# Reshaping a nanobody against a HicB family antitoxin

The starting design is a nanobody (VHH) whose CDR3 loop lies along a strand of its target, a HicB family antitoxin from an Acidobacteriota type II toxin-antitoxin system. All structures and binding effects here are model predictions, not experimental findings.

Target sequence: MKSEAVSLPVIAGVPLDCSFWLEDDGWSGVCERLSVIVRGGSFEDAKKNMEAALQDHIERVLCEHLGRSSQRIA

Starting design: QVQLVETGGGLVQAGGSLRLSCAASGRTFSTYDIAWFRQAPGTEREFVALISSKGITLYADSVKGRFVISRDNDKNMAYLQMNSLKSEDTAIYYCGAVSSSRAVVSRYPSDYGYWGQGTQVTVSS

The two are predicted to dock like this:
């Protein structure tokens, strides 16, 4: 019996609800589902900060599920 | 700089309640985000709850509806009220702090710059 192992690249989107609002000292944002709070001097800054934090969280979750370690450096 | 000390841990029966306290000293507490984490033997430090300097609260799914985080900036205190305790809640509980000048605070310990020594919570069946 012959088998071939192939690596398949997969891209998926994950919609996450976030709330943003202006406070006295700048913008705040929250993603309750992933327990993230961000701040920024503008809505765009807060949104960028949230996008980066959510991406980091998703990458960490995938690494844990797949058994990968952040210490694998070659 | 801020120094943190946790108190209120102990032995409690399943279904019972405890209130943890995190006392802060050194600098104005009101400018810090505060979180509780817990660690059982052989596990990584797990996020429990956070409260921002503005009073926004977020919880891990495993404790939602059972735990309540709060703060009293006048007394430099944060609290974790733990209700309906389960054996799975057994752990050392740590409070952590990070300046509210940081753009992101989350469930990850690397977001927090200051830590207490921890307080043991043991839930018996």
């Amino acid at each position: 019996m012959k088998s071939e192992a192939v690596s398949l690249p997969v891209i998926a989107g994950v919609p996450l609800d976030c709330s943003f609002w202006l406070e006295d000292d700048g913008w705040s944002g929250v993603c309750e589902r992933l327990s993230v709070i961000v701040r920024g001097g503008s809505f765009e800054d807060a949104k960028k900060n949230m996008e980066a934090a959510l991406q980091d969280h998703i990458e960490r979750v995938l690494c844990e599920h797949l058994g990968r370690s952040s210490q694998r450096i070659a | 700089q801020v120094q943190l000390v946790e108190t209120g841990g102990g032995l409690v029966q399943a279904g019972g309640s405890l209130r943890l306290s995190c006392a802060a000293s050194g600098r104005t507490f009101s400018t810090y985000d505060i979180a509780w984490f817990r660690q059982a033997p052989g596990t990584e430090r797990e996020f429990v709850a956070l409260i921002s300097s503005k009073g926004i609260t977020l919880y891990a799914d495993s404790v939602k509806g059972r735990f309540v985080i709060s703060r009293d900036n006048d007394k430099n205190m944060a609290y974790l009220q733990m209700n309906s305790l389960k054996s799975e809640d057994t752990a050392i509980y740590y409070c952590g702090a990070v300046s509210s000048s940081r753009a992101v605070v989350s469930r990850y310990p690397s977001d927090y710059g200051y830590w207490g020594q921890g307080t043991q919570v043991t839930v018996s069946s």

Numbering is sequential along each chain, not an antibody scheme. The CDR3 backbone hydrogen-bonds to target Ser35, Ile37 and Arg39, while binder Val104 and Tyr108 reach a helix. CDR2 rests on the target's strands, and binder Asp33 and Lys54 form salt bridges with target Arg39 and Asp25, respectively. Each variant mutates the baseline, the best nanobody so far, and is compared with it.

## Variant 1

Q: Is A103P affinity-enhancing, affinity-reducing or affinity-neutral?

A: Affinity-enhancing, by prediction, and it joins the baseline. In CDR3, Pro103 keeps alanine's backbone hydrogen bond with target Arg39. The contacts do not explain the gain, though proline may stiffen the loop in a suitable shape.

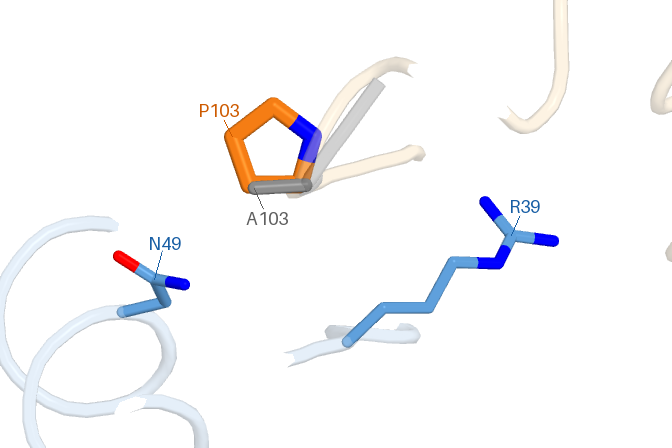
A103P beside target Arg39 and Asn49, with the old side chain gray, the new one orange and target residues blue. Throughout, dashed lines are the polar contacts of just the one model drawn; the text goes by what most predictions agree on, which may be fewer bonds.

## Variant 2

Q: Will K54R+S106Q let the binder engage the target more strongly?

A: No, less strongly in the model, so the baseline stays. In CDR2, Arg54 keeps lysine's salt bridge to target Asp25, adds one to Glu23 and hydrogen-bonds to Ser28, but lies against the target's like-charged Arg39. In CDR3, Gln106 touches target Val36 as serine does. Binder Arg107 loses its backbone bond with target Ser35, which may offset the additions.

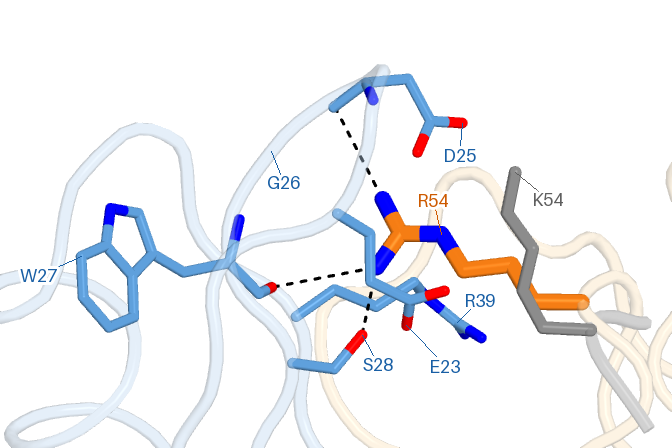
K54R among target Glu23, Asp25, Ser28 and Arg39.

## Variant 3

Q: Does Y108G undermine what the baseline already does well?

A: Yes, it undermines predicted binding and is dropped. Tyr108 in CDR3 hydrogen-bonds to target His57 and rests against both His57 and Arg60. Glycine holds no lasting contact, suggesting that this helix surface needs a substantial side chain to cover it.

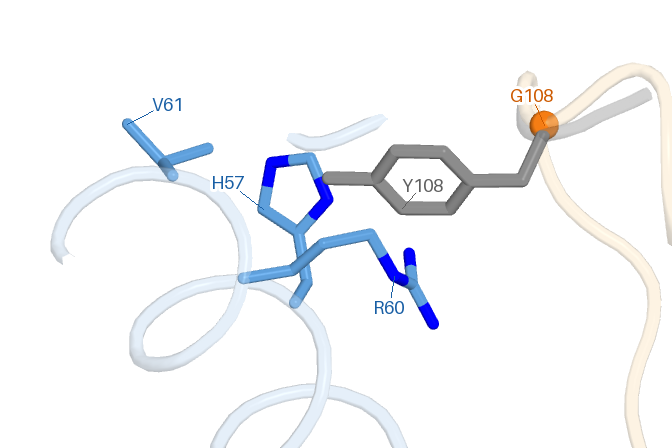
Y108G opposite target His57, Arg60 and Val61.

## Variant 4

Q: Does R102P+R107I rate as positive, negative or null for affinity?

A: Strongly negative, the model predicts, and the baseline stands. Beforehand, CDR3 residues Arg102 and Arg107 bond through their backbones to target Arg39 and Ser35, respectively. The variant cannot be placed reliably on the target, so its contacts are unknown. Proline might distort the loop, but this pair cannot separate the two effects.

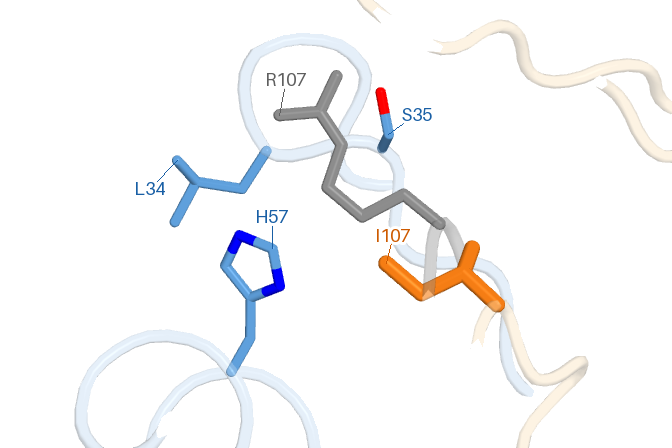
R107I near target Leu34, Ser35 and His57.

## Variant 5

Q: Which direction does binding move with P103K?

A: Downward in the prediction, so binder Pro103 stays. Lysine makes the same backbone bond with target Arg39. With both alanine and lysine trailing proline, backbone restraint is a plausible advantage at this position.

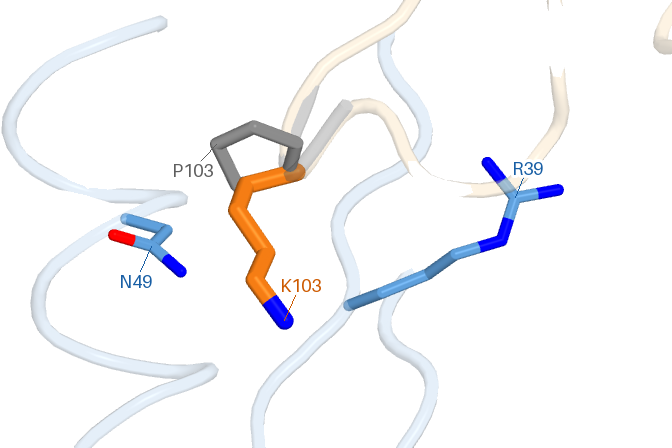
P103K beside target Arg39 and Asn49.

## Variant 6

Q: Does K54E+V104M count as affinity-enhancing, affinity-reducing or affinity-neutral?

A: Affinity-reducing, as computed, and neither mutation is kept. Binder Glu54 trades lysine's salt bridge to target Asp25 for one to Arg39, while sitting near the target's negative Glu23. In CDR3, Met104 meets target Val38 and Ala53 as valine does. Charge repulsion, added bulk or both could be responsible.

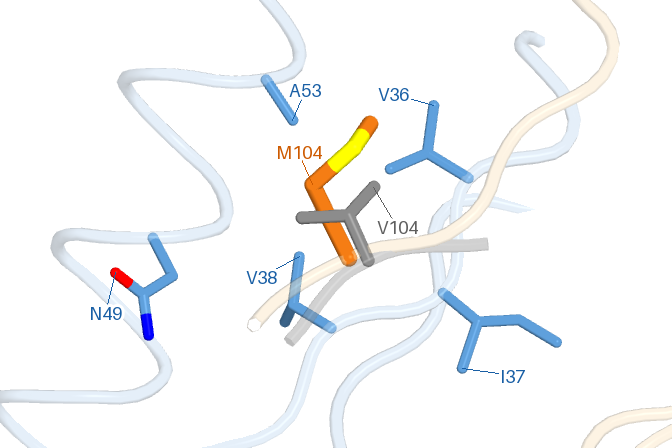
V104M among target Val36, Val38, Asn49 and Ala53.

## Variant 7

Q: Will S106D+Y108W give the binder a stronger hold on the target?

A: Yes, a stronger predicted hold, and both mutations enter the baseline. Binder Trp108 gives up tyrosine's hydrogen bond but covers target Val61 as well as His57 and Arg60. Binder Asp106 loses serine's contact with target Val36 and approaches the like-charged Asp56. The broader ring may outweigh that repulsion, although neither mutation is tested alone.

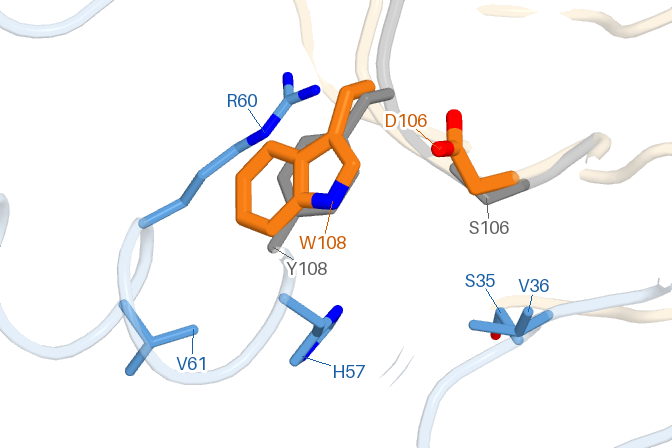
S106D+Y108W with target Val36, His57, Arg60 and Val61.

## Variant 8

Q: Does S52E+D111Y undermine the baseline's grip?

A: Yes, severely in the model, so both are discarded. In CDR2, Ser52 only grazes target Ile37 and Arg39, whereas Glu52 presses on the first and forms a salt bridge with the second. In CDR3, Tyr111 hydrogen-bonds to target Asp56 but forfeits aspartate's salt bridge with target Arg60. That loss, or a charge crowded against hydrophobic Ile37, may explain the drop.

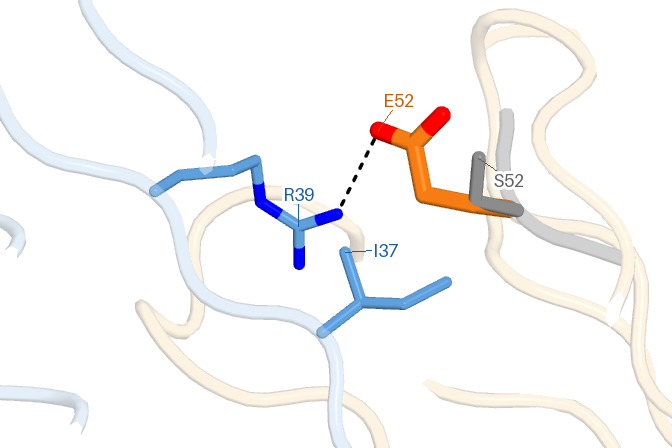
S52E next to target Ile37 and Arg39.

## Variant 9

Q: Is P103E+W108E positive, negative or null for affinity?

A: Strongly negative by prediction, leaving the baseline unchanged. Binder Glu103 retains proline's contacts with target Arg39 and Asn49, though it lacks the constraining ring. Binder Glu108 merely brushes target Arg60, where tryptophan spans His57, Arg60 and Val61. Uncovering the helix probably contributes, as with Y108G.

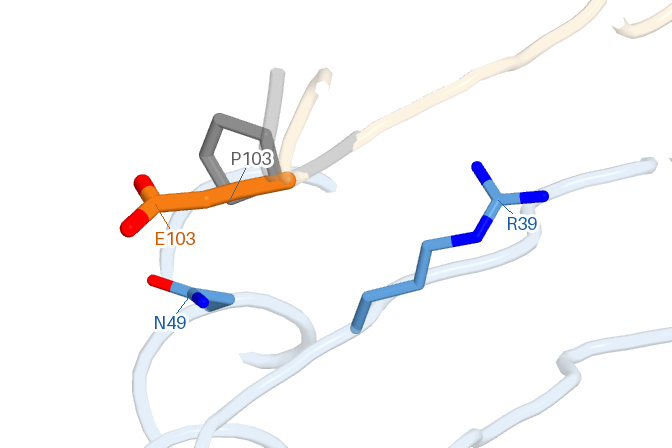
P103E beside target Arg39 and Asn49.

## Variant 10

Q: Which way does V104T move binding?

A: Downward, as modelled, so binder Val104 remains. Threonine is similar in size and still touches target Val38 and Ala53, but its hydroxyl probably suits these nonpolar neighbours less than a methyl group does. A new salt bridge from binder Glu44 to target Arg68 does not rescue the variant.

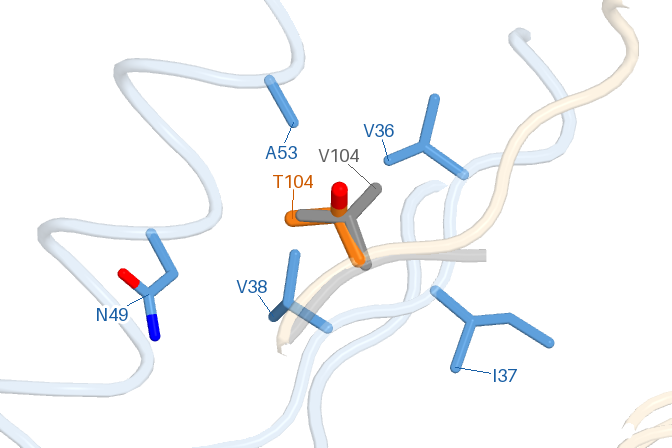
V104T among target Val36, Val38, Asn49 and Ala53.

## Variant 11

Q: Is D33S+V104L affinity-enhancing, affinity-reducing or affinity-neutral?

A: Sharply affinity-reducing in the prediction, and the pair is dropped. In CDR1, Ser33 loses aspartate's salt bridge to target Arg39, and the backbone bonds from binder Ser100 and Arg102 to that arginine vanish too. Binder Leu104 keeps target Ala53 but loses Val38. Either mutation could be unseating CDR3.

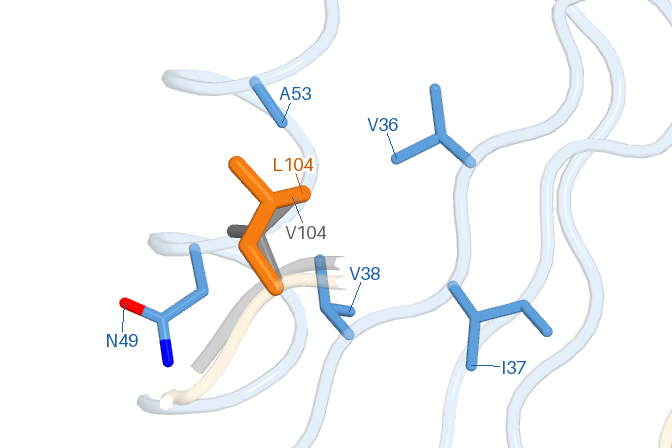
V104L near target Ile37, Val38 and Ala53.

## Variant 12

Q: Will I34M+V105L let the binder engage the target more strongly?

A: Yes, more strongly in the model, and this becomes the baseline. CDR1 position 34 has no stable target contact before or after. In CDR3, Leu105 preserves valine's backbone bond and packing with target Ile37. The contacts leave the gain unexplained; leucine may fit more snugly, or methionine may adjust the nanobody's interior.

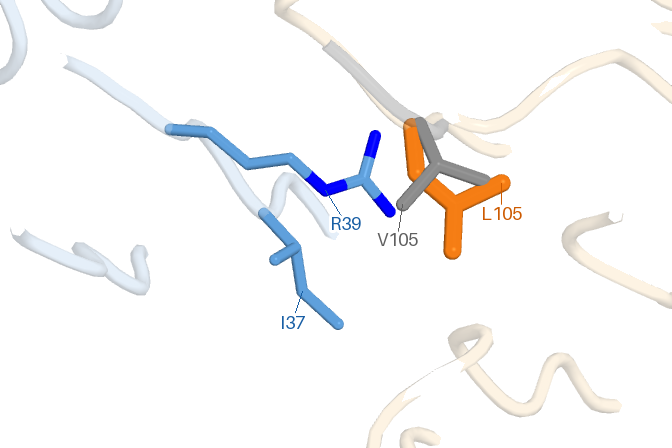
V105L alongside target Ile37 and Arg39.

## Variant 13

Q: Does I56N+R107I undermine what the baseline does well?

A: No, predicted binding keeps pace, and the baseline is retained. In CDR2, Asn56 exchanges isoleucine's packing against target Trp21 and Ile37 for a hydrogen bond to Glu23. Binder Ile107 still touches target His57 but leaves Ser35. Tolerance of R107I here casts suspicion on R102P in variant 4, although the surrounding sequence differs.

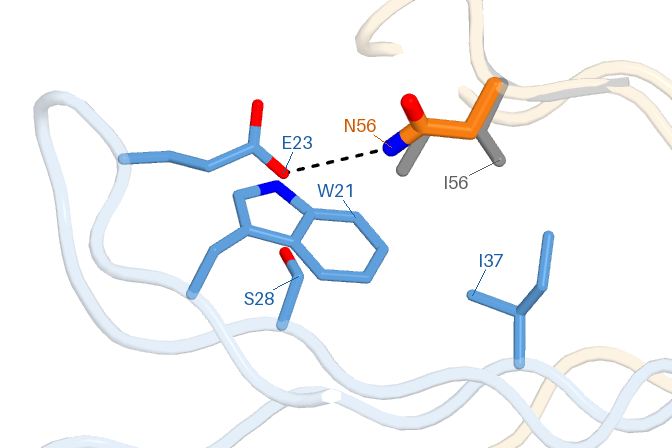
I56N facing target Trp21, Glu23, Ser28 and Ile37.

## Variant 14

Q: Does Y59S+W108R rate as positive, negative or null for affinity?

A: Strongly negative, as computed, so neither is adopted. CDR2 position 59 only skims target Ser35 with either side chain. Binder Arg108 gains a salt bridge to target Asp56, but loses tryptophan's contacts with His57 and Val61 and puts positive charge beside Arg60. This fits a preference for an aromatic ring, though Y59S may also cost something.

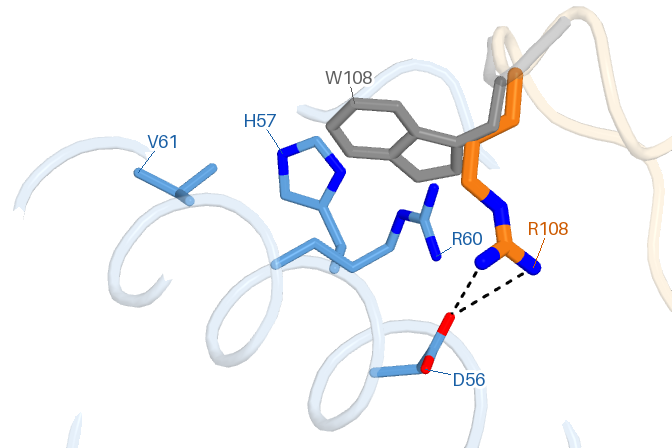
W108R opposite target Asp56, His57, Arg60 and Val61.

## Variant 15

Q: Which direction does binding move with S53Y?

A: Nowhere much; the prediction stays about flat and the baseline holds. Ser53 in CDR2 makes no lasting contact, while tyrosine hydrogen-bonds to target Asp25 and leans on Arg39. These additions may only repay the cost of displacing water from charged groups.

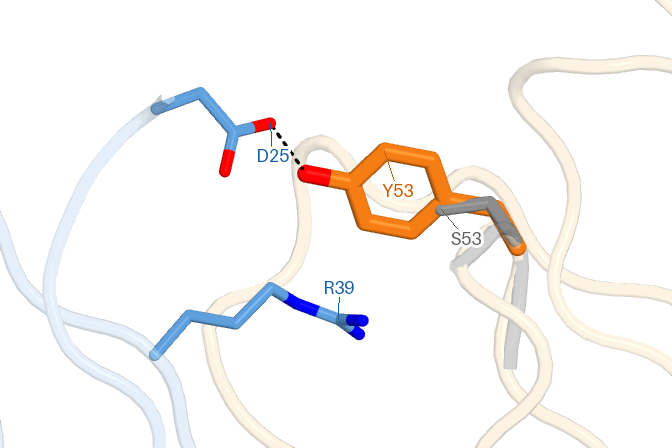
S53Y near target Asp25 and Arg39.

## Variant 16

Q: Does I56R+R102Y count as affinity-enhancing, affinity-reducing or affinity-neutral?

A: Roughly affinity-neutral in the model, and it is not carried forward. Binder Arg56 lies against target Trp21 and Ile37 as isoleucine does. Binder Tyr102 maintains the bond to target Arg39, which uses the loop's backbone and so may not need arginine's side chain.

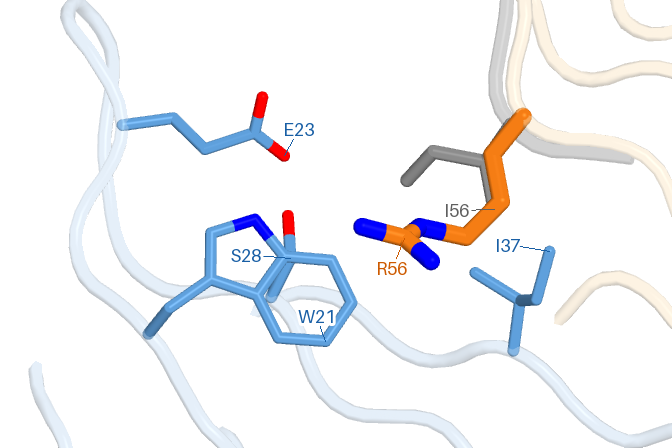
I56R facing target Trp21, Glu23, Ser28 and Ile37.

## Variant 17

Q: Will I56V+R107I give the binder a stronger hold on the target?

A: No, the predicted hold is about as strong, so the baseline stays. The binder's smaller Val56 keeps target Ile37 but no longer reaches Trp21. Binder Ile107 touches target Ser35 and His57 as arginine does. Both positions again appear tolerant.

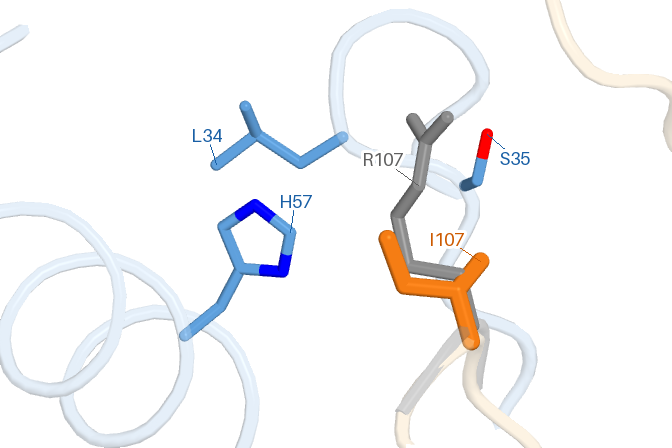
R107I near target Leu34, Ser35 and His57.

## The best design

Variant 12 is the best overall, carrying I34M+A103P+V105L+S106D+Y108W. Its predicted binding is far better than the starting design's, and its interface is modelled with confidence.

Final sequence: QVQLVETGGGLVQAGGSLRLSCAASGRTFSTYDMAWFRQAPGTEREFVALISSKGITLYADSVKGRFVISRDNDKNMAYLQMNSLKSEDTAIYYCGAVSSSRPVLDRWPSDYGYWGQGTQVTVSS

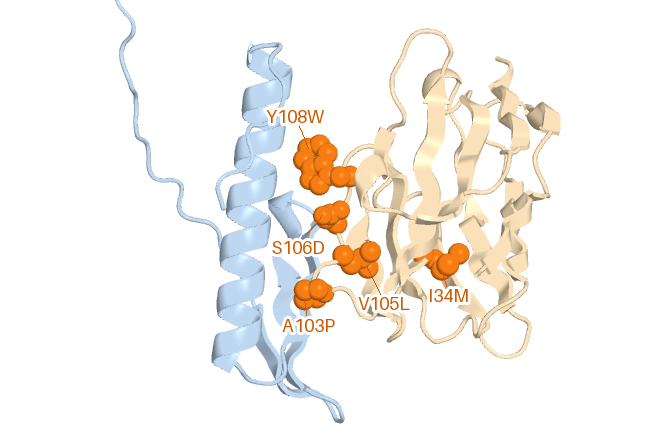
The whole final complex, with the target pale blue, the binder pale orange and side chains that differ from the start as orange spheres.

## What this target wants from a binder

The predictions favor a CDR3 backbone paired with the target strand at Ile37 and Arg39. Along that loop, they favor proline at 103 and compact, nonpolar valine at 104, facing target Val38 and Ala53. Binder position 108 appears to need a large aromatic side chain over target His57, Arg60 and Val61. The binder's Trp108 arrives with Asp106, and Leu105 with Met34, so credit belongs to each pair.

The favored design also keeps salt bridges from binder Asp33, Lys54 and Asp111 to target Arg39, Asp25 and Arg60, respectively. Variants replacing these residues fare worse, though always alongside another mutation. Binder positions 53, 56 and 107 offer more latitude.

The predictions argue against glycine or charged residues at binder position 108, charged residues at 103 and threonine at 104. Less certainly, they disfavor bulkier residues at 104, proline at 102 and glutamate at 52. New salt bridges and hydrogen bonds do not reliably improve predicted binding, so loop shape and close nonpolar packing appear the better priorities.